# Fitting a nanobody to Regulator of SigK

How does a binder grip a surface that is partly greasy, partly polar and carries charges of both signs? Burying nonpolar groups pays, but stripping water from a polar group costs unless it finds a new partner. That is the problem posed by this site on Regulator of SigK, a protein from Bacteroidota, shown here as what may be a single domain.

Target sequence: MNISEYISSGILEAYVLGELAPHERADVEKNLAQYAELRQELALIEEAQEKLFLQTAIAPPATAKAQLLERINGAQRGKVVQLQPDRSLRAWKLAVAASVAIALIASYLAYDYRTKWKSTASDLSTLIAQNQRIAQDYGQVNQRMDRIERDMKVMNNPEFKRVMMKGTGNAPDAMTYVYWNEASREVYLSIQRMRSLARDNQYQLWAIIDGKPVDAGMFDGNEEGLIKMKDIGKGATTFAVTVEPKGGKSSPSLETMQTAGNVEKG

Starting nanobody: QVQLQESGGGLVQAGGSLRLSCKASGISVSTNDMTWYRQAPGKERELVALILSFGLAGTVDSVKGRFTISRDNVQNTVYLEMNNLKPEDTAVYYCNAYDPDILESYWGQGTQVTVSS

The structures are computer predictions, and every outcome comes from scoring their interfaces, with nothing measured. Numbering is sequential along each chain, with no antibody scheme. Each step changes the nanobody and is compared with the reference, the best design up to that point.

## 1. Positions 31 and 58

What follows from T to E at position 31 in CDR1, together with G to A at position 58 in CDR2? The pair is predicted to impair binding, so the starting design remains the reference. Neither residue at 31 keeps steady contact with the target. A58 rests against the target's L254, which glycine only grazes, and the binder's L47 reaches it too. These added contacts do not explain the loss, and neither change can be singled out.

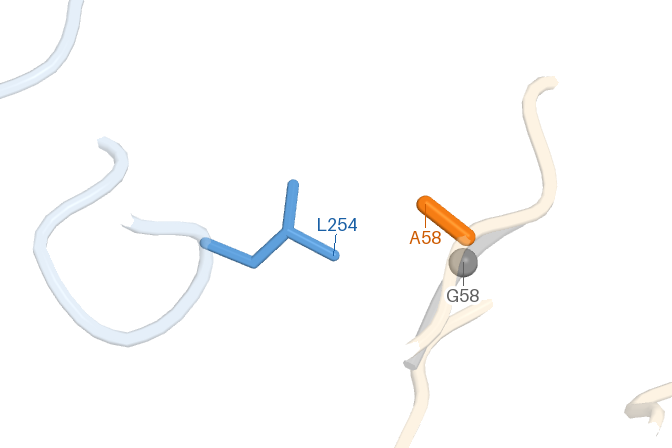
G to A at position 58 beside the target's L254, with the old side chain gray, the new one orange and target residues blue. Only one of the repeated predictions is pictured each time, with dashes for its possible hydrogen bonds; the text counts only contacts that most of the models share.

## 2. Position 98

How does Y to R at position 98 in CDR3 fare? It ranks far lower, with no reliable binding pose, and is dropped. Y98 lies against the target's loop residues T168, G169 and P172. A flat ring suits exposed glycine backbone and a proline ring, and a flexible, charged arginine probably cannot cover them as well.

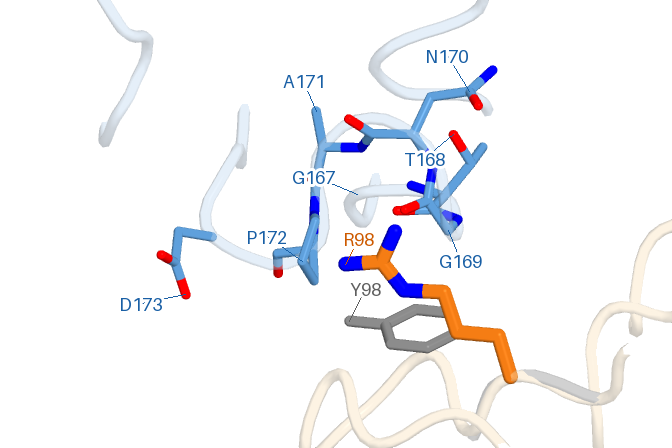
Y to R at position 98, laid onto the reference pose, with the target's G167 through D173.

## 3. Position 54

What about F to N at position 54 in CDR2? Predicted binding is far weaker, and the model cannot place the binder with confidence, so F54 stays. Its ring covers the target's strand residues T238, A260, G261 and N262. These mostly small residues likely leave a shallow surface that a broad ring covers better than a short amide.

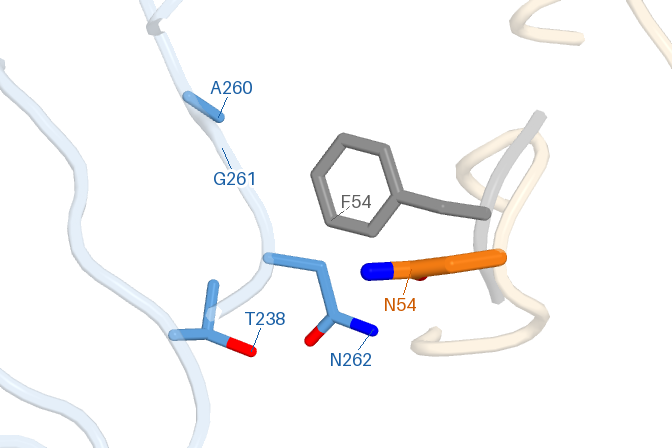
F to N at position 54, laid onto the reference pose, with the target's T238, A260, G261 and N262.

## 4. Position 33

What does D to S at position 33 in CDR1 do? The variant is far inferior by the score, lacks a dependable pose and is discarded. D33 only brushes the target's G167 and T168, too little to explain such a drop. Its carboxylate may help shape the binder's own loops.

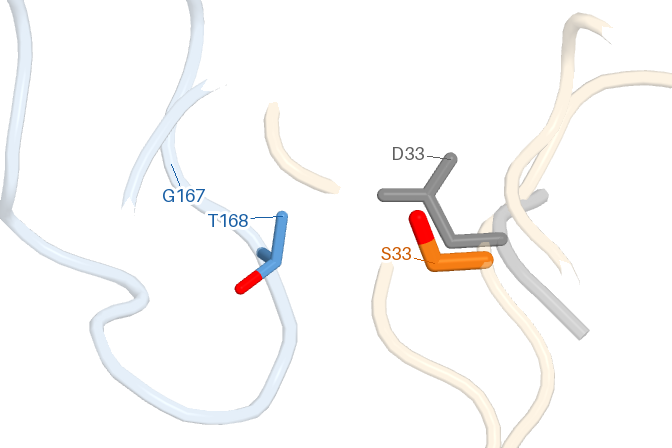
D to S at position 33 near the target's G167 and T168.

## 5. Positions 56 and 59

Suppose CDR2 takes L to I at position 56 and T to R at position 59? This is expected to reduce affinity sharply, and no convincing complex emerges, so the reference holds. L56 sits against the target's T238 and M257, while T59 skims its L254. Isoleucine's branching near the backbone could spoil the fit, or arginine could be awkward beside a nonpolar patch; the pairing leaves both possible.

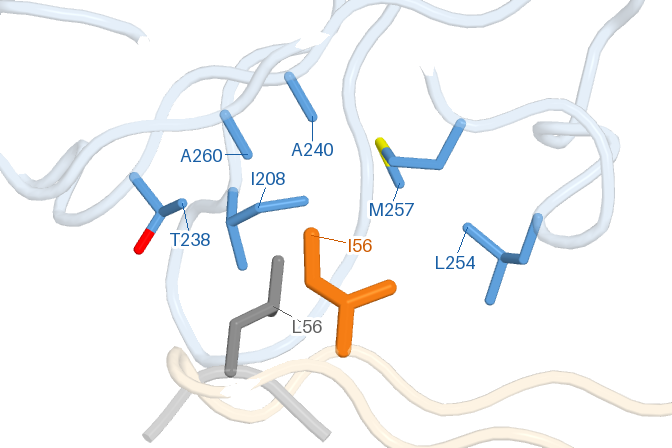
L to I at position 56 among target residues including I208, T238 and M257.

## 6. Positions 52 and 56

Where do L to W at position 52 and L to G at position 56, both in CDR2, lead? The design ranks far lower, with an uncertain pose, and is set aside. L52 lightly touches the target's T168, M257 and A260, and tryptophan may not fit there. Glycine removes the side chain that meets the target's T238 and M257. Either could be responsible.

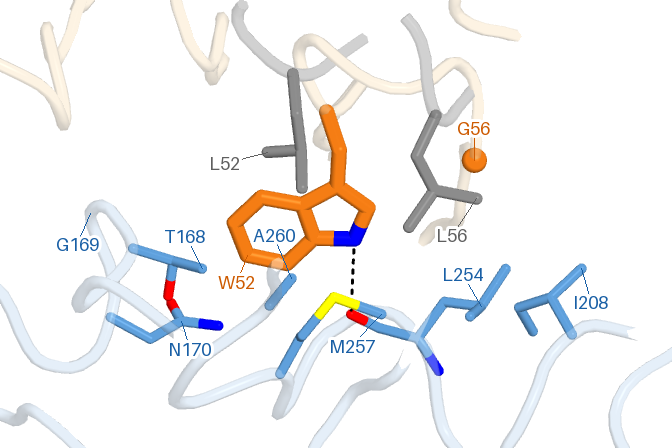
L to W at position 52 and L to G at position 56, with target residues including T168, M257 and A260.

## 7. Position 53

What comes of S to D at position 53 in CDR2? It is predicted to improve binding and becomes the reference. Neither residue contacts the target steadily, so the contacts offer no explanation. Aspartate might steady the loop carrying F54, but that is conjecture.

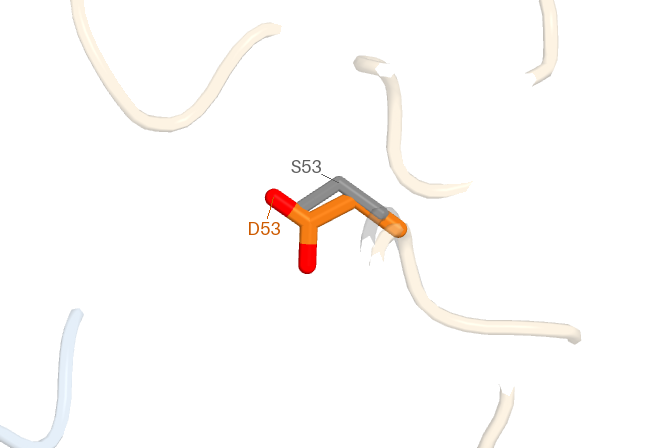
S to D at position 53, with no target residue close enough to draw.

## 8. Position 59

How does T to L at position 59 in CDR2 compare? Predicted binding is weaker, and T59 is retained. Both residues only graze the target's L254, so the greasier side chain buys no extra packing. The contacts leave the loss itself unexplained.

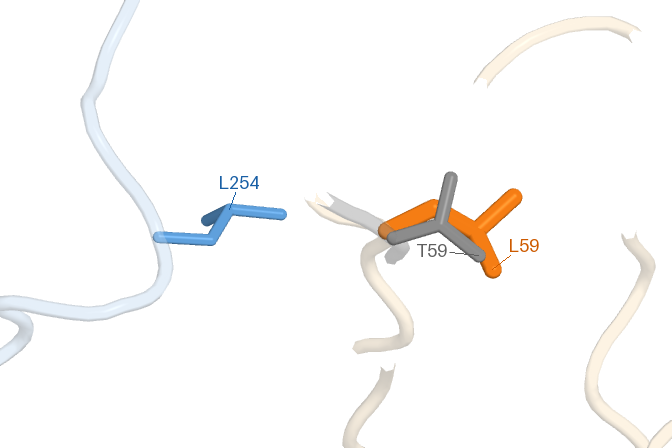
T to L at position 59 near the target's L254.

## 9. Positions 101 and 103

What happens in CDR3 with D to T at position 101 and L to M at position 103? The ranking is about level, and the reference stands. D101's salt bridge to the target's K166 gives way to a faint touch. M103 brushes the target's P172, as leucine does, and also D173. The bridge may contribute little, or methionine may offset its loss.

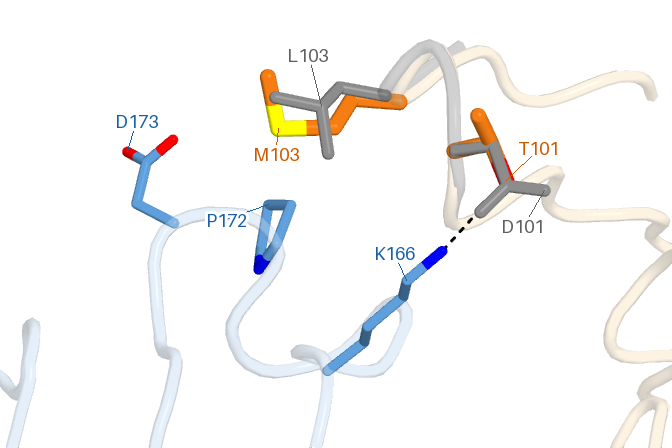
D to T at position 101 and L to M at position 103, with the target's K166, P172 and D173.

## 10. Positions 50 and 54

And L to I at position 50 with F to L at position 54, both in CDR2? The pair is far inferior by the score, yields no trustworthy pose and is not kept. L50 has only slight contact with the target's L254, whereas F54 spans its T238 and A260 to N262. Together with step 3, this suggests that the ring matters, though isoleucine may share the blame.

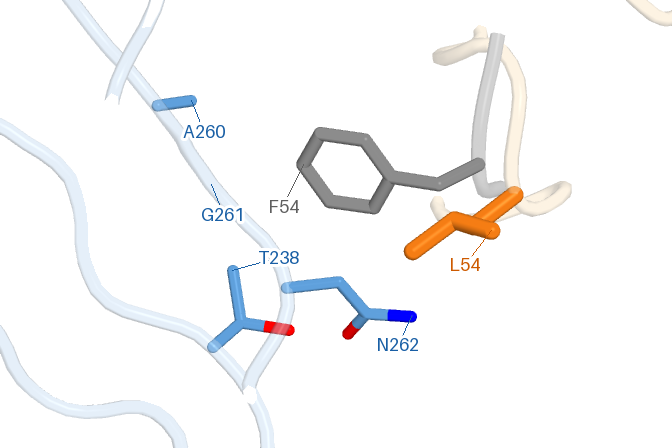
F to L at position 54, laid onto the reference pose, with the target's T238, A260, G261 and N262.

## 11. Position 103

What is the effect of L to R at position 103 in CDR3? It is expected to enhance affinity, and it joins D53 in the new reference. Leucine merely skims the target's P172, but arginine forms a salt bridge with the neighboring D173. It also comes near the target's positive R193, a repulsion that the bridge apparently outweighs.

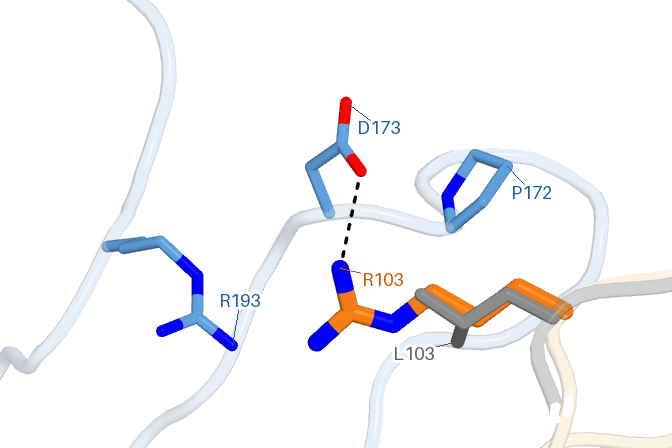
L to R at position 103 with the target's P172, D173 and R193.

## 12. Position 50

What does L to W at position 50 in CDR2 bring? Predicted binding is much weaker, with no credible pose, so leucine stays. In the current reference, L50 nestles against the target's L254. The bulky indole probably crowds this contact.

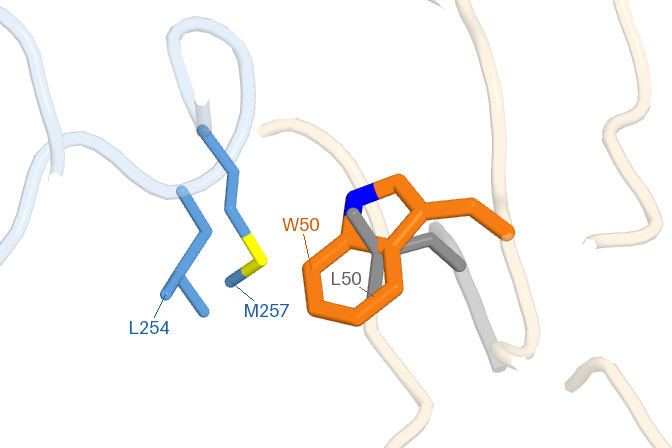
L to W at position 50 with the target's L254 and M257.

## 13. Position 50

How about L to S at the same position? It ranks lower, though less drastically than tryptophan, and is passed over. Serine still meets the target's L254, and the binder's L47 gains contact there. A small polar group presumably buries that leucine less well, so the position seems to prefer a medium-sized nonpolar side chain.

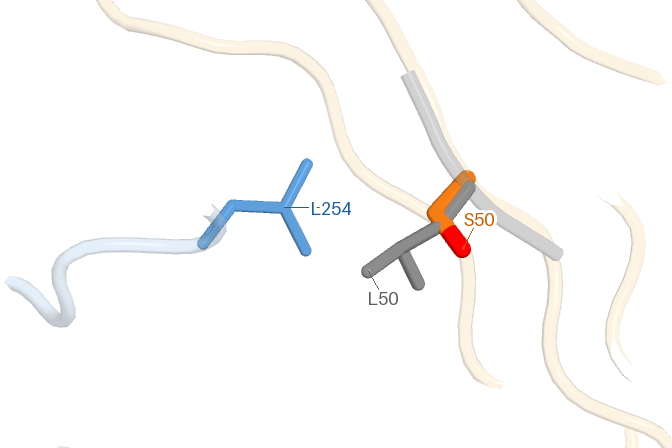
L to S at position 50 beside the target's L254.

## 14. Positions 33 and 58

What results from D to Y at position 33 in CDR1 and G to R at position 58 in CDR2? They are predicted to impair binding severely and leave the pose unresolved, so neither is adopted. D33 here grazes the target's T168, and G58 its L254. Losing aspartate is costly in step 4, but a long, charged side chain beside L254 could also hurt.

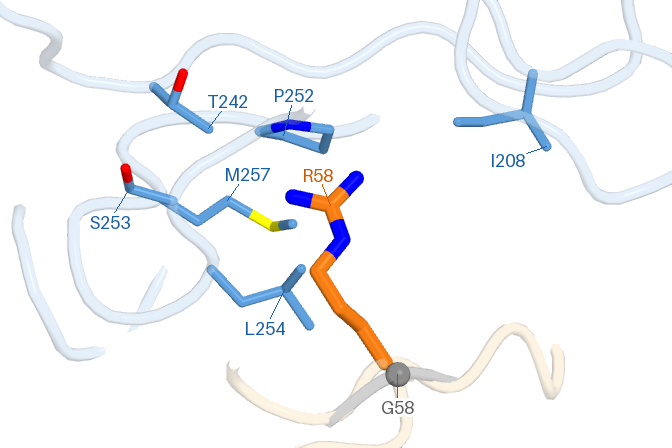
G to R at position 58, laid onto the reference pose, with target residues including I208, L254 and M257.

## 15. Positions 56 and 58

What do L to Y at position 56 and G to A at position 58, both in CDR2, produce? The design is superior by the score and becomes the reference. L56 now leans on the target's I208, and tyrosine's broader ring covers both I208 and T238. A58 and the binder's L47 settle against the target's L254. Elsewhere, the binder's D61 gains a hydrogen bond to the target's S251, and R103 adds contact with the target's P172. Fuller packing plausibly helps, but neither change is tested alone, and A58 also belongs to the lower-ranked pair in step 1.

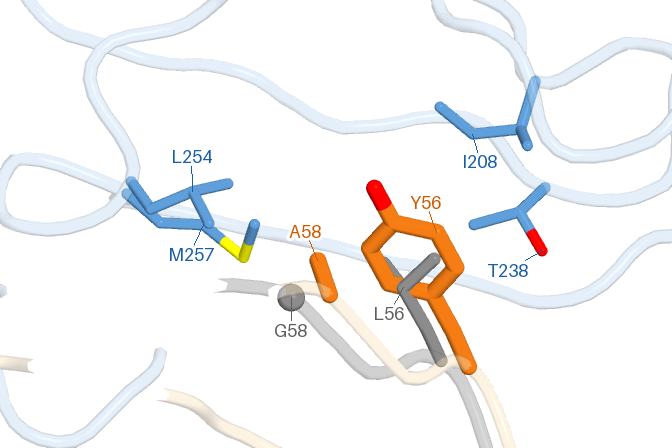
L to Y at position 56 and G to A at position 58, with the target's I208, T238, L254 and M257.

## What this target wants

The best design carries D53, Y56, A58 and R103. It ranks far higher than the start, and its interface is predicted with confidence.

Final nanobody: QVQLQESGGGLVQAGGSLRLSCKASGISVSTNDMTWYRQAPGKERELVALILDFGYAATVDSVKGRFTISRDNVQNTVYLEMNNLKPEDTAVYYCNAYDPDIRESYWGQGTQVTVSS

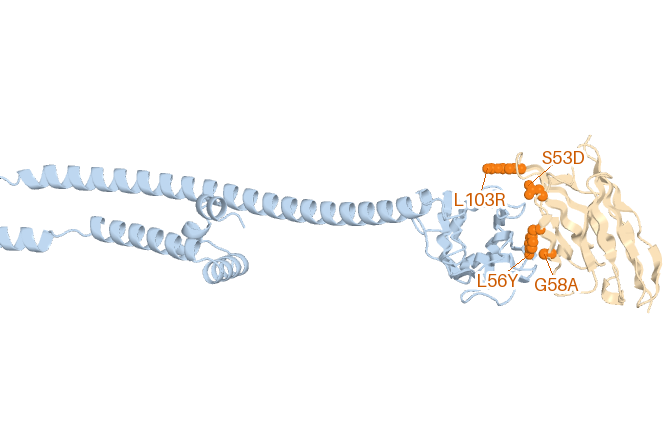
The final complex, with the target pale blue, the binder pale orange and side chains that differ from the start as orange spheres.

The predictions favor aromatic rings on the target's small residues: F54 over T238 and A260 to N262, and Y98 over T168 and G169. They favor nonpolar cover for the target's L254 from the binder's L47, L50 and A58, with Y56 against the target's I208 and T238, although Y56 and A58 are supported only as a pair.

Among charged residues, they favor R103 opposite the target's D173, and aspartates at 33 and 53 for reasons the contacts do not reveal. The binder's D101 and D61 pair with the target's K166 and S251, but neither is shown to be essential.

The predictions argue against giving up the rings at 54 and 98, placing tryptophan or serine at 50, replacing D33, or putting leucine at 59. Arginine at 58 or 59 is suspect too, though each is seen only alongside another change.